Client: The target is a protein annotated as polyketide cyclase / dehydrase and lipid transport: MRRTVRAVGGASVERAWQRYVRTSAWPTWAPQIRAVEAEAELRAGMRGRVVPVVGPGVGFVVEAVDHEARTWCWRVRVGPVRMRLWHAVRVLTPSGTETELRIEGPAAVVVVYAPLARRALRRLVSP

The starting minibinder is: QISLIALLIILAEYLKIKKANGGKFDDELKELAYRKARERDPSITEEQFRSVWNWYRRIVEEDDARRAAGLASDDDD

Here is the predicted structure of the unmutated complex.
């Protein structure tokens, strides 16, 4: 199943992008994340582990990071559940910042995760 | 303390069916989800399950309200 989630807010595009790039910042905007065990900054090929608020740790591999386009993508795994996520941050005209998340994975997991993801993205783009 | 991921998967299946039928977070769905969660992980207490259930229910209800009010602009593919 594939689903696209978007949010718009008043944060600068650079602030929103740094919230993705700095892995220690993830718990400050993603309510489903308690901690991140990874290198401090996103890098293509890096591996890490998300410690969620509920459930076991989630292993991940970052597949690509494009600082100029402000896009990145990663694969996550917890037991038999696998997902691929693609993120973008964009300047909106006349003002504001949009973030977009494309989620690909098992239908039940994507459906359950989408409300959590929408809430997290709103926080990511908030001043 | 063992993974609640199986719980979330079971919950997602029942929530999907329930929403397709115009359902709500009612006691019947809660009880079914709890029984299924216990089948996968017998160490789950009712208190732990209730905490996770209430947390997720509030998030879904807020999300549904925002979408109904036109505050969410997301496209589902």

Where do they meet?

Consultant: The target offers a hydrophobic patch including V54, V78, V81, V112, P115 and L116, bordered by R118, R119, R122 and a strand running from R3 to V8. The binder's first and third helices cover the patch, and its acidic tail lies by the strand. Every structure and outcome here is a prediction, with no binding measurements behind it.

Client: Begin with D63V. The binder's D63, in helix 3, touches target P115 and forms a salt bridge with R118.

Consultant: It scores below the start. The variant cannot be placed reliably, perhaps because valine cannot pair with the arginine.

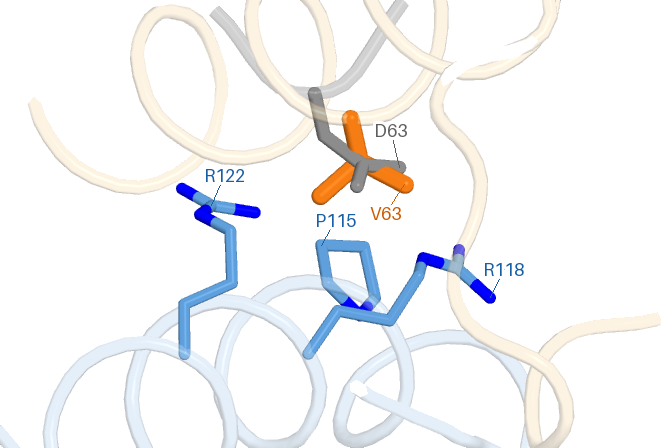
D63V overlaid on the earlier pose near target P115, R118 and R122, with the old side chain gray, the new one orange and target residues blue. Only one of the repeated predictions is pictured each time, with dashes for its possible hydrogen bonds; the discussion ignores those that don't recur across predictions.

Client: And Y56F? The tyrosine rests against target V112 and L116 and hydrogen-bonds to the V112 backbone.

Consultant: That is predicted to be strongly deleterious, and the binding geometry becomes uncertain. Only the hydroxyl is removed, which suggests its hydrogen bond matters.

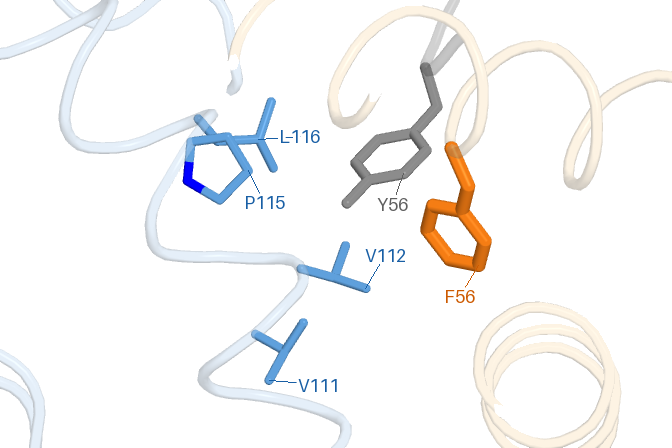
Y56F beside target V111, V112, P115 and L116.

Client: In the tail, D76 forms salt bridges with target R3 and R118. What about D76W?

Consultant: It scores far below the start, with no dependable placement. A bulky, neutral ring is probably a poor substitute for an acid between two arginines.

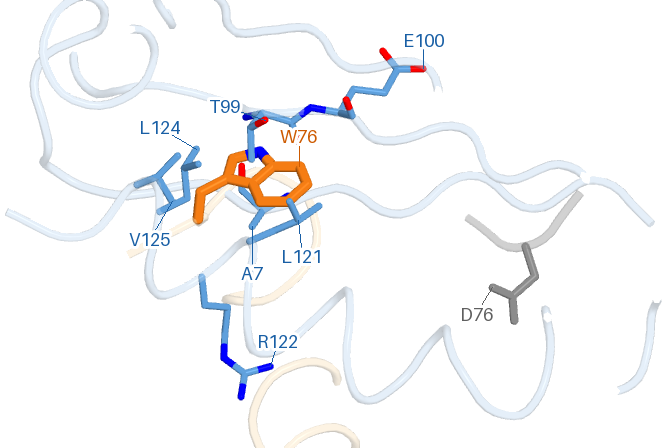
D76W overlaid on the earlier pose, with target residues including A7, E100, L121 and R122.

Client: What does I9F do in helix 1, where isoleucine touches target V81?

Consultant: It is predicted to be neutral. The ring keeps V81 and reaches target A108 and V109, while binder D75 gains a backbone hydrogen bond with target T4. Added contact does not always bring an advantage.

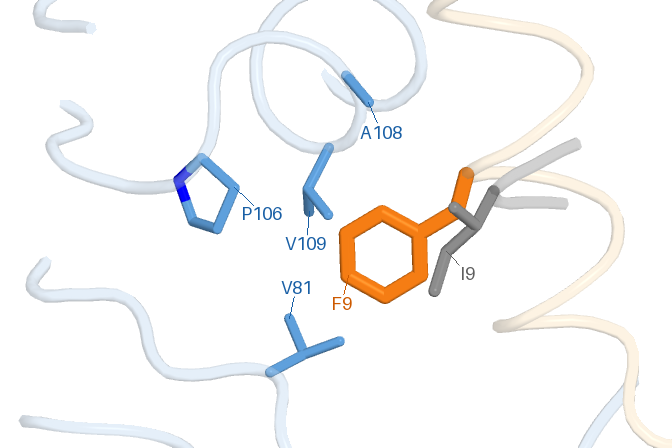
I9F among target V81, P106, A108 and V109.

Client: S3Y changes a loop serine that just grazes target P56. How does it fare?

Consultant: It scores about level with the start. The tyrosine finds no lasting partner on the target, which may be why it matters little.

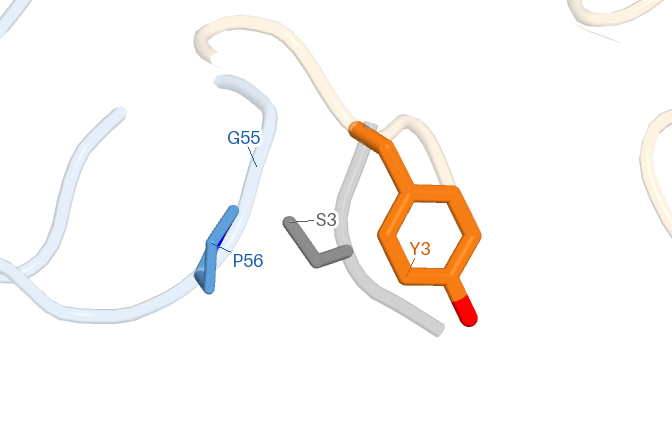
S3Y near target G55 and P56.

Client: Take Y56M+I59W+D76M. Y56 bonds to the target's V112 backbone, I59 in helix 3 lies against P115 and L116, and D76 pairs with R3 and R118.

Consultant: This variant is predicted to bind much more weakly, and its contacts are unresolved. It removes a hydroxyl and a charge while adding bulk, so the round cannot single out a cause.

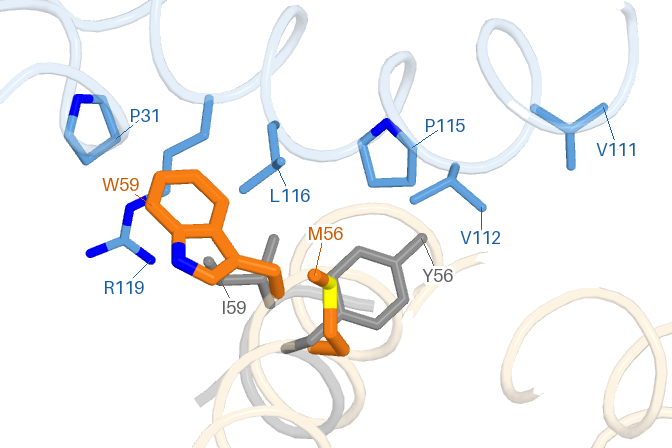
Y56M and I59W overlaid on the earlier pose near target P31, V112, P115, L116 and R119.

Client: And I59W alone, at that contact with target P115 and L116?

Consultant: It too is predicted to impair binding severely. No trustworthy complex emerges; the space probably fits isoleucine but not tryptophan.

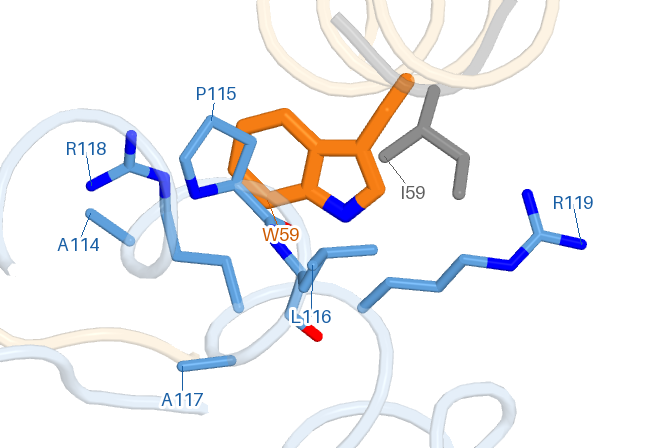
I59W overlaid on the earlier pose beside target P115, L116, R118 and R119.

Client: How about W55V+I59F+D77H? W55 in helix 3 touches target L116, I59 touches P115 and L116, and D77 in the tail has no regular partner.

Consultant: It scores far below the start and lacks a clear binding mode. Losing the large ring at 55 or crowding position 59 could be responsible, but the replacements are not separated.

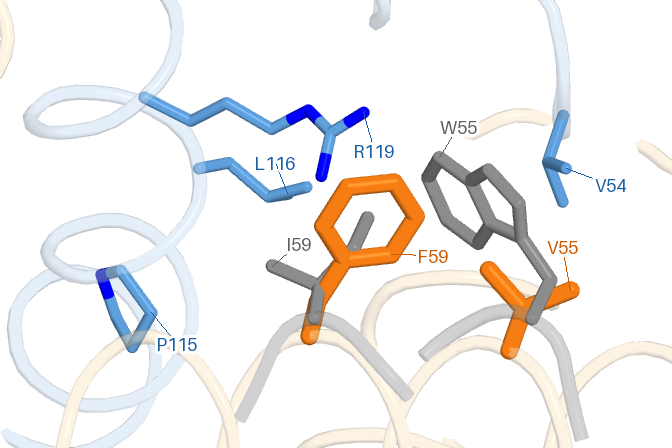
W55V and I59F overlaid on the earlier pose near target V54, P115, L116 and R119.

Client: What of D63N, at the aspartate that meets target P115 and R118?

Consultant: It is predicted to be strongly deleterious, again with uncertain placement. Asparagine keeps the shape and, like valine, loses the charge, so the salt bridge seems important. The contacts don't explain why valine costs less.

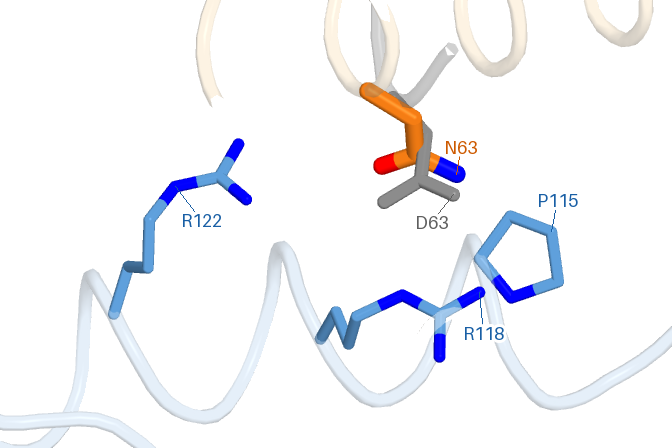
D63N overlaid on the earlier pose near target P115, R118 and R122.

Client: L11 in helix 1 makes no consistent target contact. What happens with L11F?

Consultant: It is predicted to bind much more tightly and replaces the start as the working design. F11 reaches target V112, plausibly filling a hydrophobic gap. Along the helix, L4 moves from target V54 to V78 and V81, L7 takes up V54, and I5 and A12 release V78 and A108, respectively.

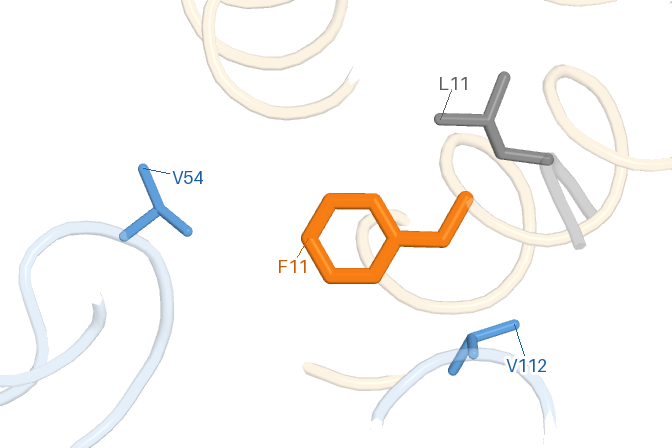
L11F near target V54 and V112, with the old binder overlaid on the new pose.

Client: From there, consider I2W+D63G+R67K. I2 brushes target G55 and P56, D63 now pairs with R118 and R122, and R67 in helix 3 sits near the similarly charged R118.

Consultant: The combination scores far below the working design and cannot be positioned reliably. Losing the acid at 63 fits the earlier rounds, though the other replacements may contribute.

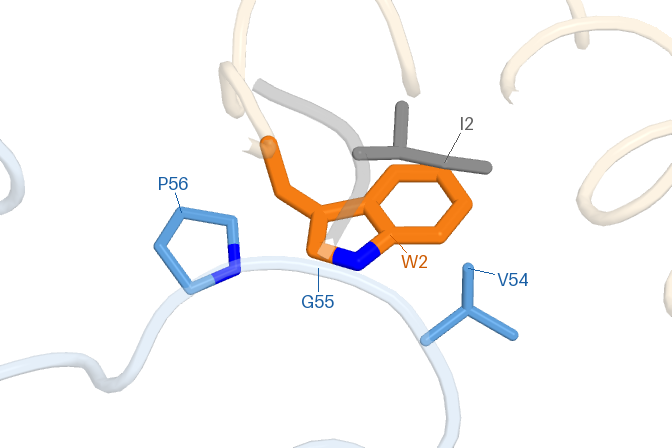
I2W beside target V54, G55 and P56.

Client: And I5R, now that this helix 1 isoleucine has no stable target contact?

Consultant: It is predicted to be neutral and is not kept. The arginine also stays clear of the target, presumably in solvent.

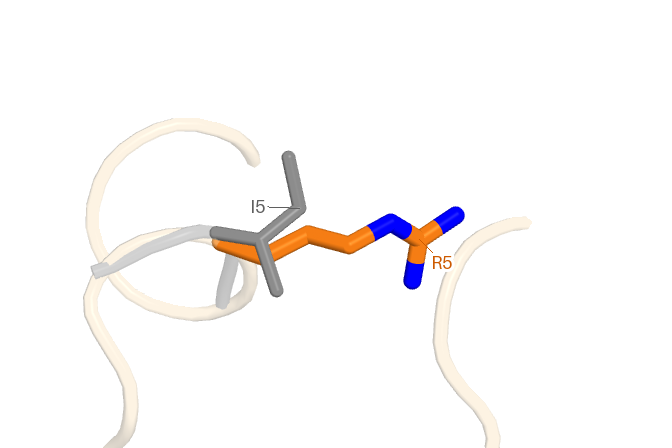
I5R, with no target residue near enough to draw.

Client: What about Y56R? The tyrosine still bonds to the target's V112 backbone and touches L116.

Consultant: That is predicted to impair binding greatly. Arginine keeps the L116 contact but loses the hydrogen bond and sits near target R119, as binder K18 now does. Repulsion and the missing bond probably outweigh the new salt bridges from binder E62 and D63 to target R123 and R119.

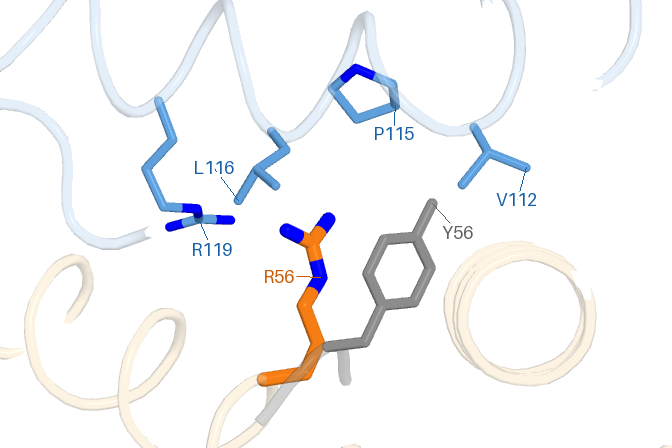
Y56R among target V112, P115, L116 and R119.

Client: In the working design, W55 lies against target Q32, V53, V54 and L116. How does W55F compare?

Consultant: It scores far below it. Phenylalanine keeps the other partners but loses L116. The binder shifts, its Y56 loses the hydrogen bond, and its L15 leaves target V111 and V112. Tryptophan's larger ring apparently holds the binder in register.

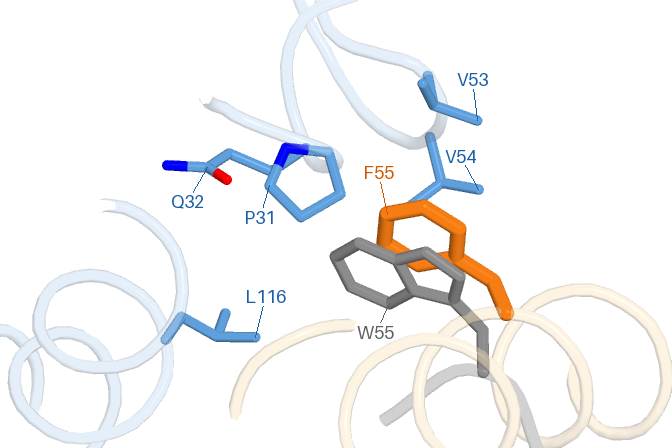
W55F among target P31, Q32, V53, V54 and L116.

Client: And Q1F, at the terminal glutamine touching target P56?

Consultant: It is predicted to bind much more weakly. Its placement is unclear, and the contacts offer no good explanation for so large an effect.

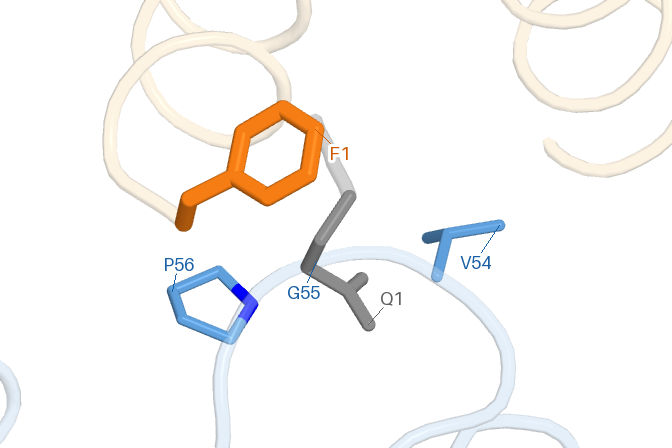
Q1F overlaid on the earlier pose near target V54, G55 and P56.

Client: What does R66L do? This helix 3 arginine lies against target R122, which shares its charge.

Consultant: It is predicted to be beneficial and joins the working design. Leucine still touches R122, likely preserving the packing without the repulsion. Binder L71 gains a backbone hydrogen bond with target V8, and binder R67 meets R118. D63 regains target P115 but loses its bridge to R122.

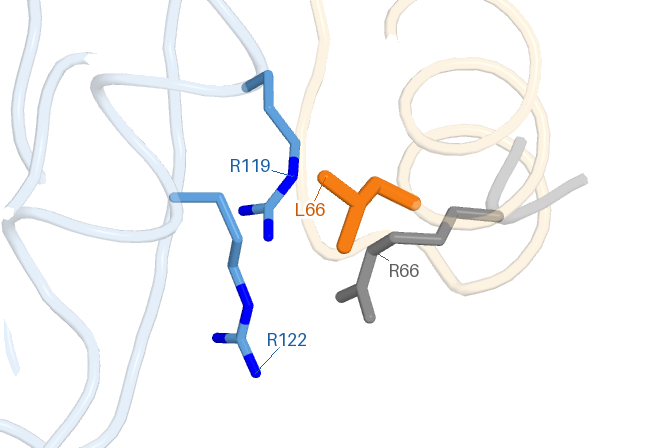
R66L beside target R119 and R122.

Client: Next is I5R+L29D+L66A. Neither I5 nor L29, in helix 2, holds a target contact, while L66 touches target R122.

Consultant: The set scores above the working design, so all three are carried forward. A66 still touches R122, and R5 and D29 stay off the interface. Binder I59 gains target P31, and binder A72 reaches R122. The smaller residue at 66 may let the tail settle closer, but no single replacement can take the credit.

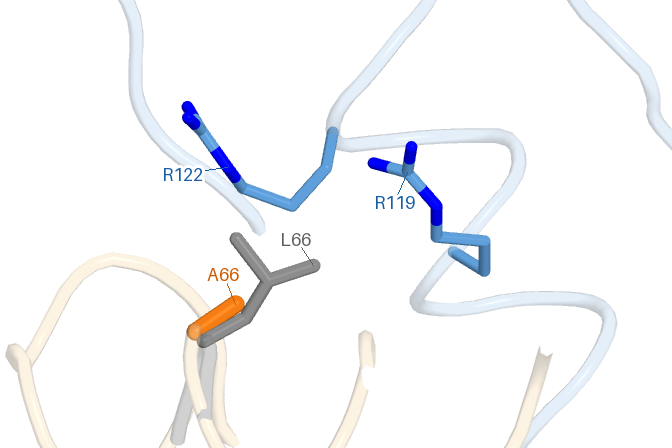
L66A beside target R119 and R122.

Client: And F11M+N54S+D74A? F11 touches target V112, N54 in helix 3 has no steady partner, and D74 in the tail meets target R3 and V5 and pairs with R118.

Consultant: That is predicted to be deleterious, so it is dropped. M11 keeps V112, S54 stays off the target, and A74 loses the salt bridge and only skims target T4. Despite some gains elsewhere, binder W55 loses Q32 and V53, and I59 loses P31. The missing acid or ring could each contribute.

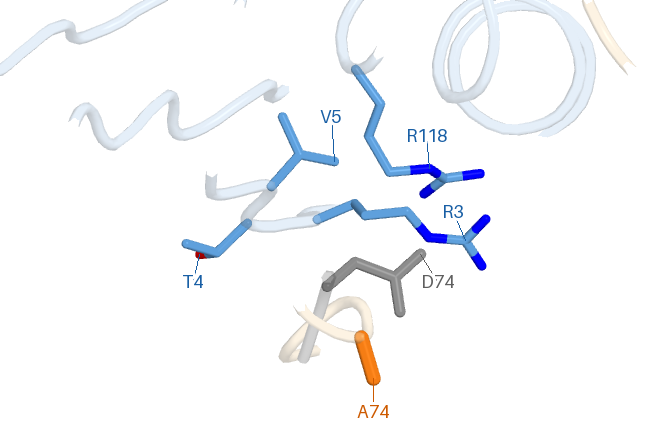
D74A near target R3, T4, V5 and R118.

Client: Which design ranks highest overall?

Consultant: The one carrying I5R+L11F+L29D+R66A, which scores far above the start and has a confidently predicted interface: QISLRALLIIFAEYLKIKKANGGKFDDEDKELAYRKARERDPSITEEQFRSVWNWYRRIVEEDDAARAAGLASDDDD

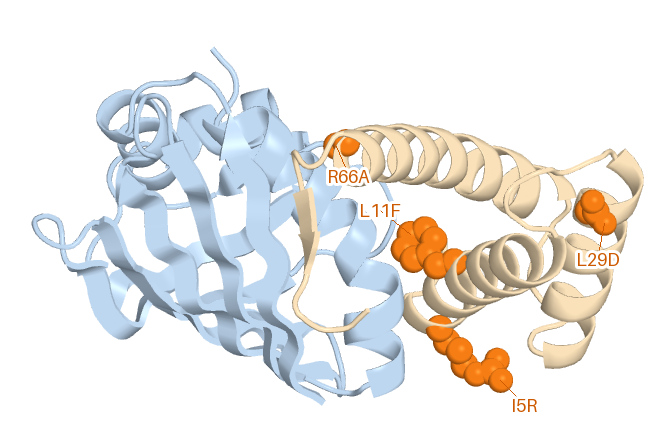
The final complex, with the target pale blue, the binder pale orange and side chains that differ from the start as orange spheres.

Client: So what does this target want from a binder?

Consultant: The predictions favor closely fitted hydrophobic side chains over the patch. That means phenylalanine at 11 against target V112, tryptophan at 55 spanning V54 and L116, tyrosine at 56 bonding to the V112 backbone, and isoleucine at 59 rather than a large aromatic. Binder L4, L7 and L15 complete that surface.

Around the target's arginines they favor acids, most clearly at binder positions 63 and 76 and possibly at 74, with E62 also pairing with target R119. An uncharged leucine or alanine suits position 66, and the tail's backbone bonds along target T4, R6 and V8. They argue against removing those acids, putting a positive charge at 56 or 66, shrinking the ring at 55, or placing phenylalanine at position 1.